Designing a minibinder against a rotifer homeobox protein

The target was a homeobox domain-containing protein from the rotifer Rotaria magnacalcarata, and the sequence used may be just one of its domains. The site was mostly helical, with aromatic and aliphatic side chains lying among charged ones.

Target sequence: MDYYYTSCEFFTQCATVTLRVYLEITNVEKKLTDEQVQYLHEYYTMNQIPEPIEIDAIAKHWNIDDFDLSNWFFSRYMIDRAVEQRRFEAKRIAA

The 87-residue starting binder: MSEEELERLIIIKGILIVGDALRNIFEKQRDKLKATGNKKLIYKFFSEGYKIFDEAADALEDGDFETFKKAVKKIISLDDLESLVKQ

Here is the predicted structure of the unmutated complex.
């Protein structure tokens, strides 16, 4: 009985946090051109945790807040680890 | 819902909660960090966040609750910006 209510609560909490993370990503992307947003997604595919010098260079080149850029990368990484990396749980499922 | 599905949701939620706590700390400390003018400190702050997040997420995926508890305690320490500056 408690497991059913617990499962519904977990679903709701996961969805709420996930939506807030996507909102954070969107808020940063609104400050960028479409071409800049495309660059970030392509860059992220190759470099999920960018080096500090790379963050500084991009932020300076685009004249944007390096804190916003760092938040974008962390939020994107968070989604990958939590949502897209559900497949790493295969070691528990395969058991 | 199967036991396996519930376990997966708990792990996902744990990872999301850790990440969200770190995001909130990043935003809480934003103005103070930027006021230092010290970019190395800002990047050290995010680097520590990534390390804590990975440690906690890996621990949850591996069922290593002791490591997870240690990682969560590091989140509290990260919120203390004065300690990070003194390193």
């Amino acid at each position: 009985m408690d497991y059913y209510y617990t499962s519904c609560e977990f679903f709701t909490q996961c969805a709420t946090v996930t939506l807030r993370v996507y909102l954070e990503i969107t808020n940063v992307e609104k400050k960028l051109t479409d071409e800049q947003v495309q660059y970030l997604h392509e860059y992220y595919t190759m470099n999920q945790i960018p080096e500090p010098i790379e963050i500084d260079a991009i932020a300076k080149h685009w004249n944007i807040d390096d804190f916003d850029l760092s938040n974008w990368f962390f939020s994107r990484y968070m989604i990958d680890r939590a949502v897209e990396q559900r497949r790493f749980e295969a070691k528990r499922i395969a058991a | 819902m199967s036991e396996e599905e519930l376990e997966r949701l708990i792990i996902i939620k744990g990872i999301l909660i850790v990440g969200d706590a770190l995001r909130n700390i990043f935003e809480k400390q934003r103005d103070k960090l930027k006021a230092t003018g010290n970019k190395k400190l800002i990047y050290k702050f995010f680097s520590e966040g990534y390390k804590i997040f990975d440690e906690a997420a890996d621990a949850l995926e591996d069922g290593d609750f002791e490591t997870f508890k240690k990682a969560v305690k590091k989140i509290i320490s990260l919120d203390d910006l004065e300690s990070l500056v003194k390193q």

The binder's first helix ran past the target's Phe10, Cys14, Val17 and Met78, while its second faced Pro52, Tyr77 and Arg81. Both reached the target's Phe67 and Phe74. All structures and binding outcomes here were computed, and none was measured. A script chose the replacements, and each variant was built on and compared with the reference, the best design up to that point.

The first variant combined E7P, D20E, F26Y and F46A, and was predicted to weaken binding. The binder's Phe46 had rested on the target's Phe67, Ser70 and Asn71, whereas alanine reached only Pro52. Losing that ring may have outweighed the new Tyr26's hydrogen bond to target Ser70, though a proline in the first helix could also have hurt.

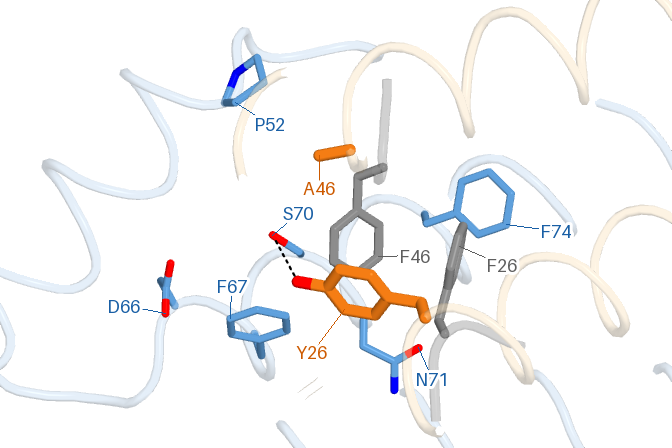
F26Y and F46A near target Phe67, Ser70 and Asn71, with old side chains gray, new ones orange and target residues blue. Only one of the repeated predictions is pictured each time, with dashes for its possible hydrogen bonds; the text goes by what most predictions agree on, which may be fewer bonds.

With E7Y, L9W, Y43R and D54F, computed binding held steady. Binder Arg43 formed a salt bridge with target Asp56, where tyrosine had hydrogen-bonded to Asp66. Binder Phe54 gave up polar bonds to the target's Tyr77 and Arg81 but lay against Ile49 and Tyr77, and Trp9 covered more target surface. Gains and losses may have cancelled.

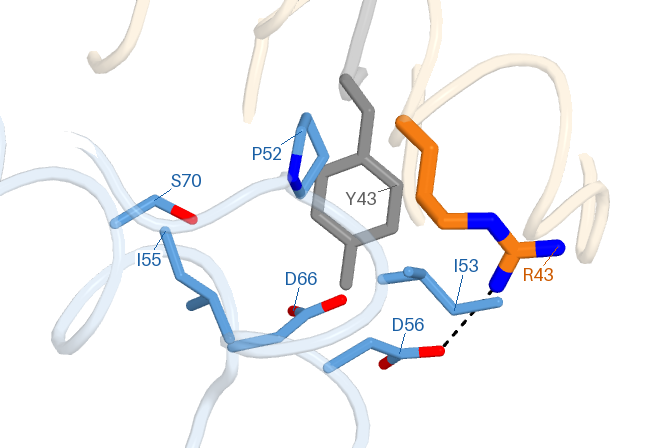
Y43R beside target Pro52, Asp56 and Asp66.

Together, E4R, E7P, L16K and F46T were predicted to be very harmful. No reliable bound arrangement emerged, so there were no new contacts to read. Plausible causes included putting a charge where binder Leu16 had met the target's nonpolar Val17, Met78 and Ala82, and removing the Phe46 ring.

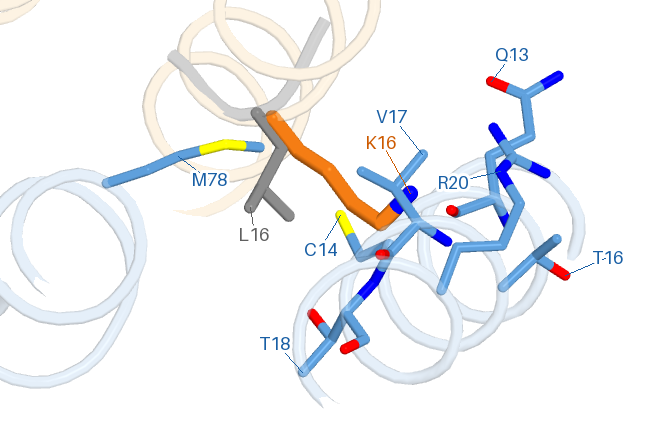
L16K laid onto the earlier design's pose, near target Cys14, Val17 and Met78.

F26L and Y43F scored about level with the reference. Binder Leu26 still touched the target's Phe67 and Phe74, while Phe43 kept the tyrosine's packing without its hydrogen bond to target Asp66. Neither the ring at 26 nor the hydroxyl at 43 seemed essential.

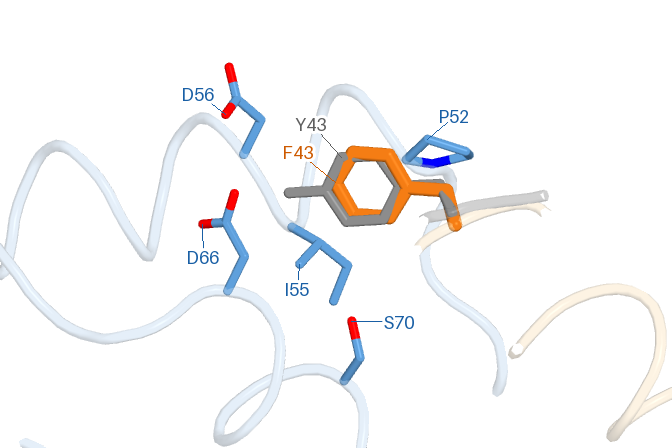
Y43F near target Pro52, Ile55 and Asp56.

The pair E7D and L16T was predicted to be harmless. Binder Thr16 only grazed target Val17, abandoning most of the leucine's patch. However, the binder shifted and its Arg23 gained a salt bridge to target Glu24, which perhaps compensated.

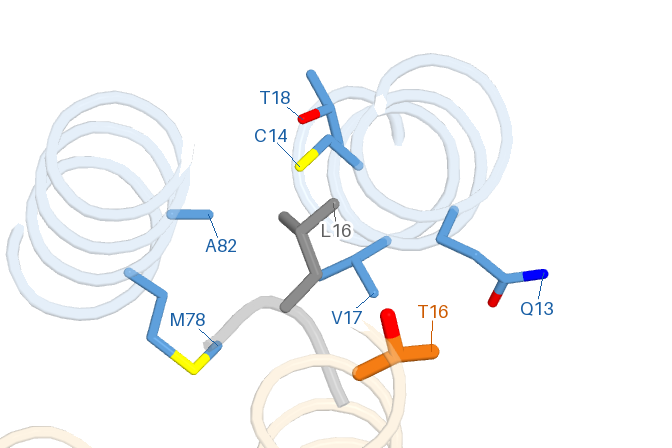
L16T beside target Val17, Met78 and Ala82.

Computed binding went down with I10M, I12L and D54G. The binder's Asp54 had hydrogen-bonded to target Tyr77 and paired with Arg81, and glycine kept neither bond, besides being a poor helix former. Binder Met10 also drew away from target Phe10. Either loss could have outweighed Leu12's added contact with target Ala82.

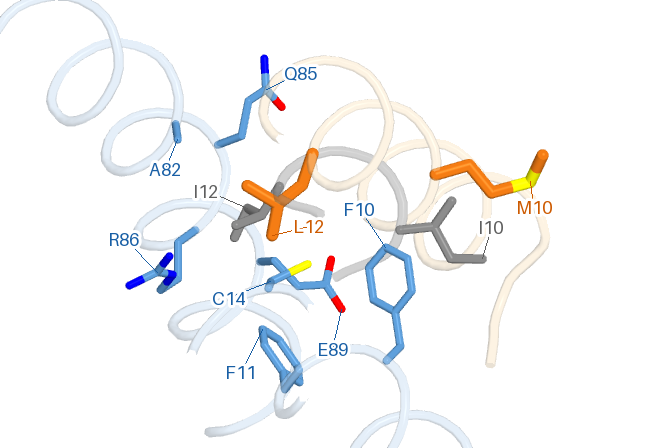
I12L and I10M with target Phe10, Cys14 and Ala82.

M1Y with F26Y left predicted binding essentially unchanged. Binder Tyr1 added contact with target Phe11, while Tyr26 kept target Phe74 and let go of Phe67. This tolerance made F26Y a less likely cause of the first variant's decline.

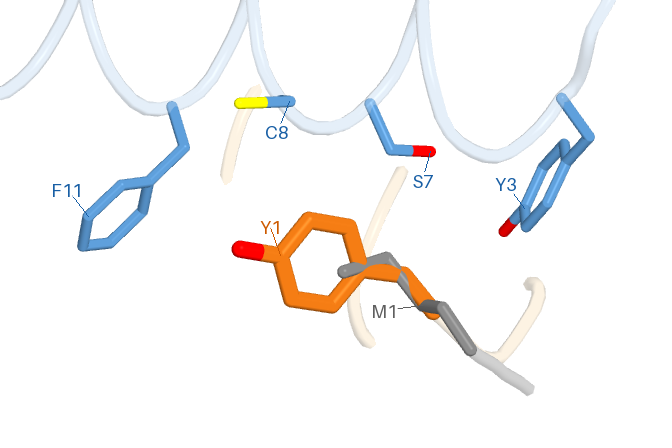
M1Y near target Ser7 and Phe11.

A variant carrying M1L, L33F and F46N scored below the reference. Binder Phe33 lost the leucine's contact with target Phe67, and Asn46, like alanine earlier, reached only Pro52. Both replacements took nonpolar cover away from the target's Phe67, a likely reason for the drop.

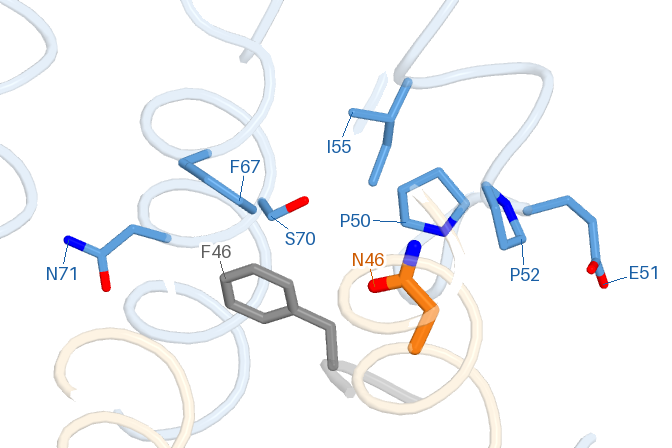
F46N among target Pro52, Phe67, Ser70 and Asn71.

K13L, D20E and L22I were predicted to strengthen binding, and all were carried into a new reference. Binder Leu13 surrendered the lysine's hydrogen bond to target Gln13 but extended its packing to Val17. The longer Glu20 traded a salt bridge with target Arg20 for broader contact that included Val21 and Met78, while Ile22 stayed on target Phe74. Better coverage of this largely nonpolar surface may have helped, although no replacement was tested alone.

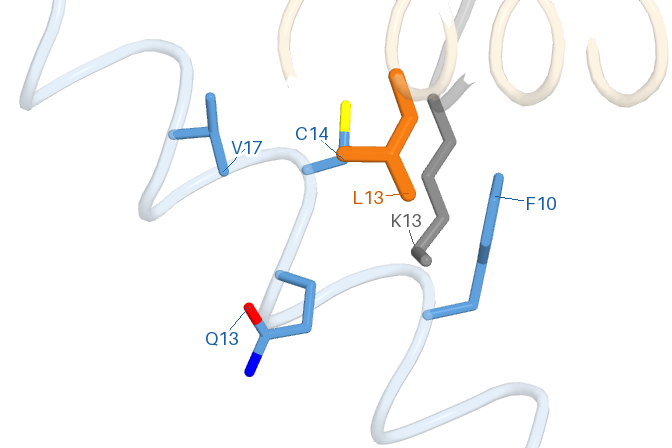
K13L against target Phe10, Gln13, Cys14 and Val17.

R30E and Y50V made no appreciable difference to computed binding. Binder Glu30 lost salt bridges to the target's Asp65 and Asp68, leaving like charges close together. Binder Val50 kept target Ile49 and Phe74 but lost Tyr77 and a backbone hydrogen bond. The contacts did not explain why this cost so little.

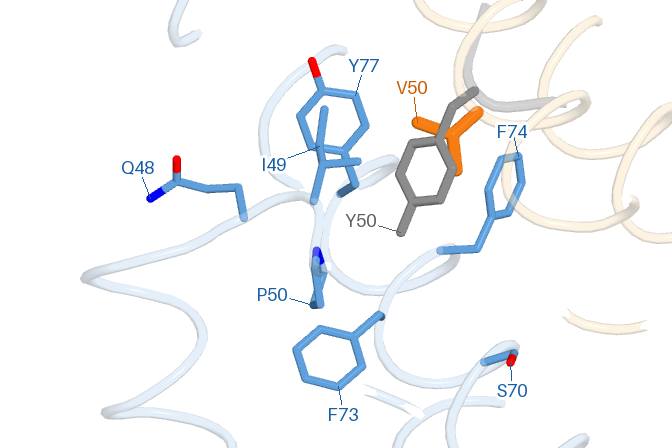
Y50V near target Ile49, Phe74 and Tyr77.

Combining I10G, I15F, E20D and E27K was predicted to be neutral. Binder Gly10 nearly lost touch with target Phe10, but Phe15 extended to target Gln85. The binder's Asp20 and Lys27 formed salt bridges with the target's Arg20 and Glu24 respectively, possibly making up for the lost packing.

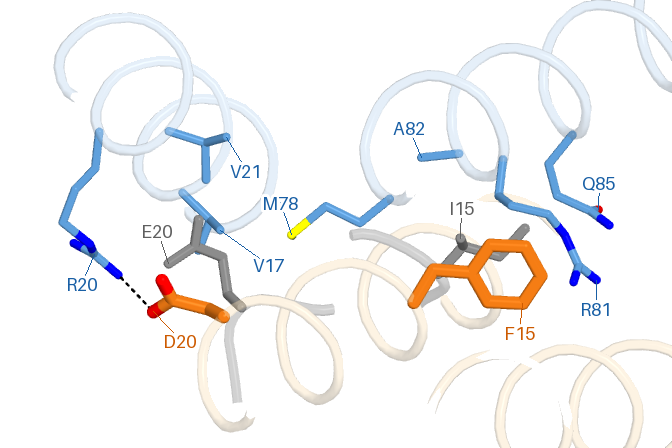
E20D and I15F with target Val17, Arg20, Ala82 and Gln85.

Computed binding went up with R23L and E61Y, and both joined the reference. Binder Leu23 gave up the arginine's salt bridge to target Glu24 and settled against Asn71, Phe74 and Met78, a mostly nonpolar patch suited to leucine. Binder Tyr61 exchanged a salt bridge with target Arg81 for hydrogen bonds to the backbone of Arg81, Ala82 and Glu84. Either could have driven the gain, since exposed salt bridges often contribute little.

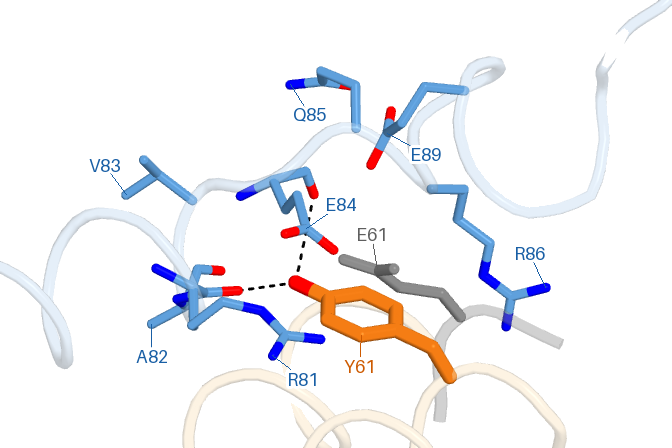
E61Y beside target Arg81, Ala82 and Glu84.

The set E3P, I12M, L16A and L23Q was predicted to be harmful. Binder Ala16 kept only target Val17, losing Thr18, Met78 and Ala82, and Met12 slipped off target Cys14. Binder Gln23 gained a hydrogen bond to target Ser75 but brought a polar group against Phe74 and Met78. Thinner nonpolar packing along the first helix was a plausible cause.

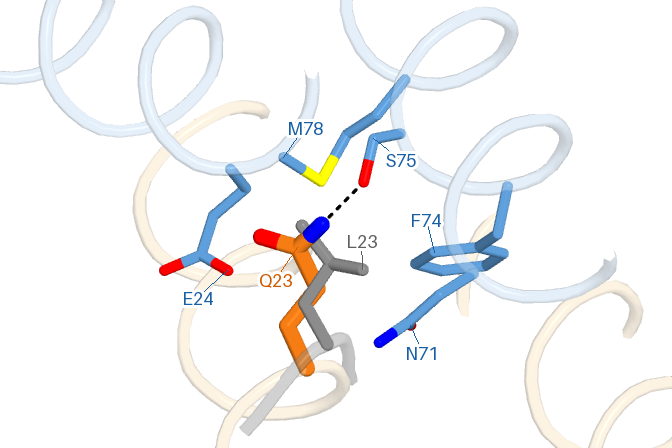
L23Q near target Phe74, Ser75 and Met78.

I12V and L13R scored much like the reference. Binder Val12 left target Cys14 but kept Ala82 and reached Gln85. Binder Arg13 still lay on the target's Phe10 and Cys14 while hydrogen-bonding to Gln13, suggesting that a long charged side chain could stand in for leucine here.

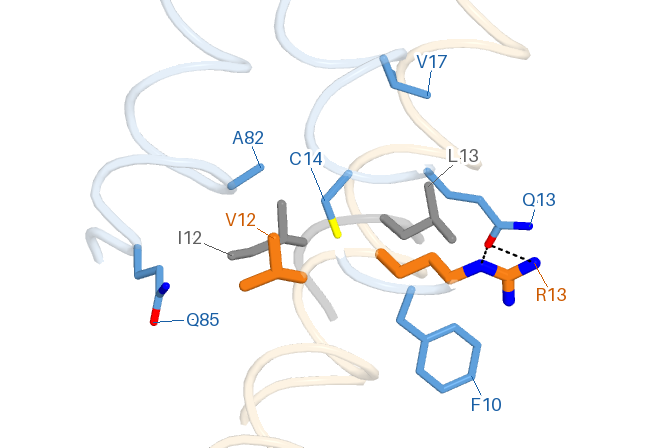
L13R and I12V with target Phe10, Gln13, Cys14 and Ala82.

Predicted binding weakened with L6W, E7Y, L16T and Y61N. Binder Asn61 was too short to keep the tyrosine's hydrogen bonds to the target backbone, and Thr16 touched only target Val17. Because L16T and E7Y had each been tolerated earlier, suspicion fell more on Y61N or the bulky Trp6, though this reference might have depended more on Leu16.

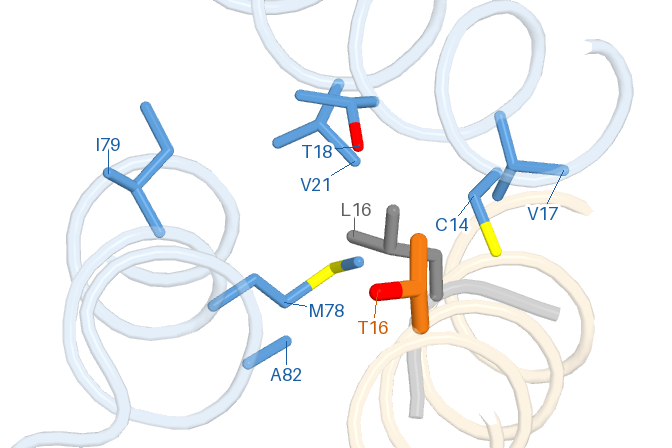
L16T near target Val17, Thr18, Met78 and Ala82.

L9I, E27N, I42K and Y43K were predicted to be helpful, and the reference took on all of them. Binder Lys42 kept the isoleucine's contact with target Phe67 and added salt bridges to Asp56 and Asp66, although binder Lys39 lost its own to Asp56. Binder Asn27 preserved the hydrogen bond to target Asn71 while removing a negative charge near Glu24 and Asp68. Binder Ile9 packed as leucine had, and Lys43 kept only target Pro52. A better charge match with this acidic region probably contributed.

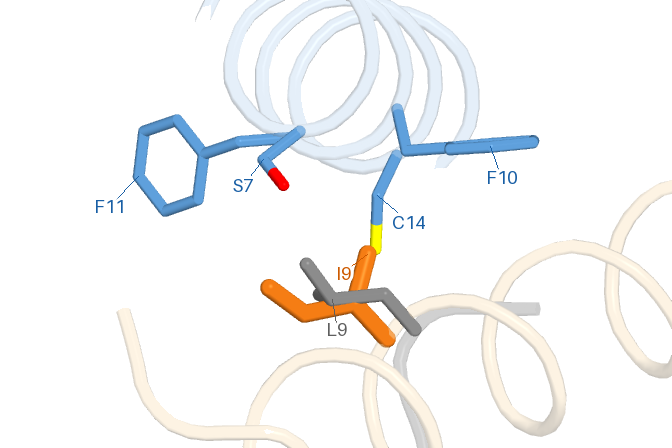
L9I against target Phe10, Phe11 and Cys14.

R30T and D54F sent computed binding sharply down. Binder Thr30 lost the salt bridges to target Asp65 and Asp68, while Phe54 merely rested on target Arg81, with no bond to it or to Tyr77. D54F and another replacement of Arg30 had been tolerated separately in earlier backgrounds, so losing both polar anchors at once may have been the problem.

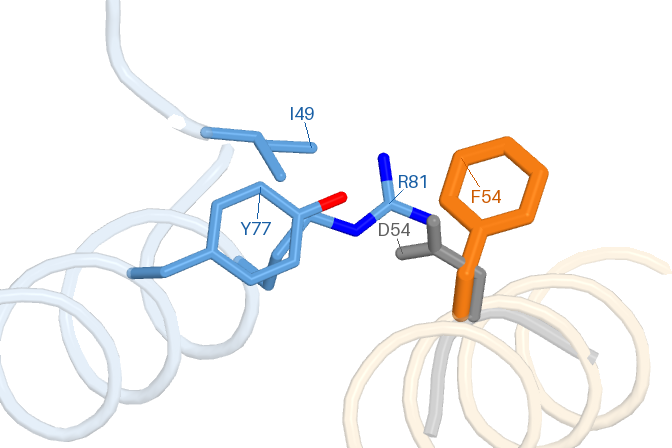
D54F near target Ile49, Tyr77 and Arg81.

R8D, I15D and G19Y were predicted to weaken binding greatly. The binder's Gly19 had sat just off the target's Phe74 and Met78, probably with little room for a ring. In the variant the binder shifted, its Tyr19 met target Gln85 instead, and its Leu6 lost its target contacts. Binder Asp15 also lost the isoleucine's hold on target Ala82, so crowding and a misplaced charge were both plausible.

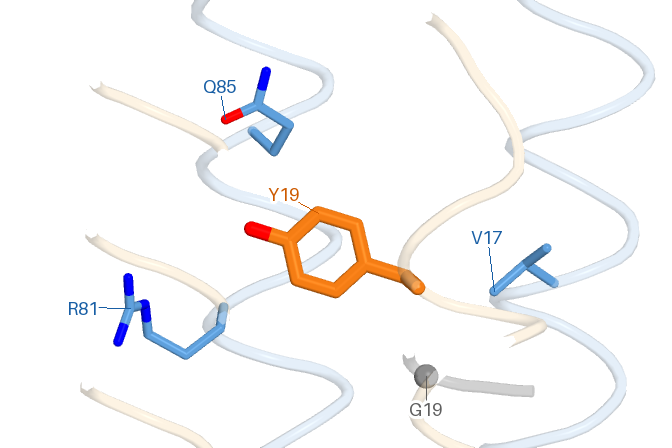
G19Y with target Val17, Arg81 and Gln85, the old binder laid onto the new pose.

The combination of E4G, I15V, F26Y and Y50K scored below the reference. Binder Lys50 stayed against target Ile49 and Tyr77 but lost both packing and a backbone hydrogen bond at Phe74. The tolerated valine had kept that packing, so a charge here may have suited the aromatic patch poorly, though the other replacements could have contributed.

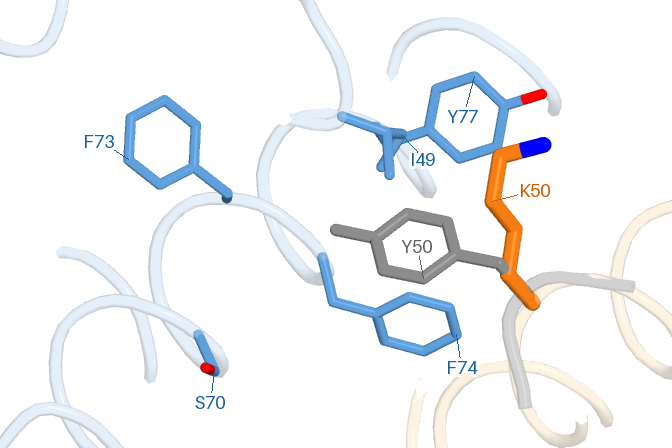
Y50K among target Ile49, Phe74 and Tyr77.

The best design overall carried L9I, K13L, D20E, L22I, R23L, E27N, I42K, Y43K and E61Y. It was predicted to bind far better than the start, with a confidently modelled interface.

Final sequence: MSEEELERIIIILGILIVGEAILNIFNKQRDKLKATGNKKLKKKFFSEGYKIFDEAADALYDGDFETFKKAVKKIISLDDLESLVKQ

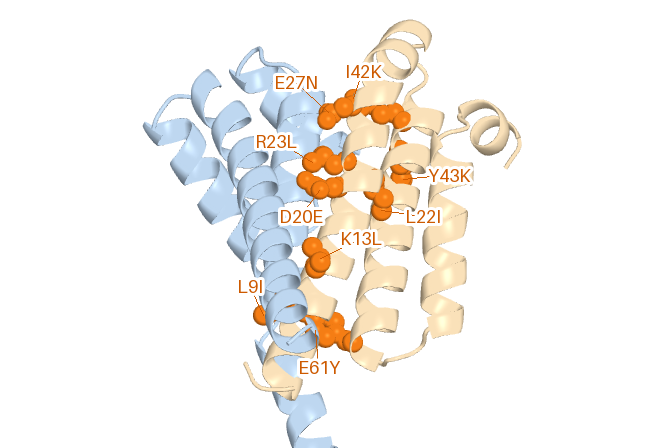
The final complex, with the target pale blue, the binder pale orange and side chains that differ from the start as orange spheres.

Since replacements always came in groups, the lessons for single positions remained inferences. The predictions favored nonpolar cover along the target's helices, with binder Ile9 and Leu13 near target Phe10, Ile15 and Leu16 at Ala82, and Ile22, Leu23 and Phe53 around Phe74. They favored keeping the binder's Phe46 on target Phe67, as every variant that replaced it scored lower, and an uncharged side chain, tyrosine or valine, at binder position 50. Binder positions 13, 26 and 43 accepted more variety.

Around that core, the predictions favored positive binder residues, Arg30 and Lys42, facing the target's Asp56, Asp65, Asp66 and Asp68, with neutral Asn27 bonding to target Asn71. Near target Arg81 they favored the binder's acidic Asp54 and a Tyr61 long enough to reach the backbone. They argued against bulk at binder position 19, charges at 15, 16 or 50, small or polar residues at 46, and giving up the salt bridges at 30 and 54 together.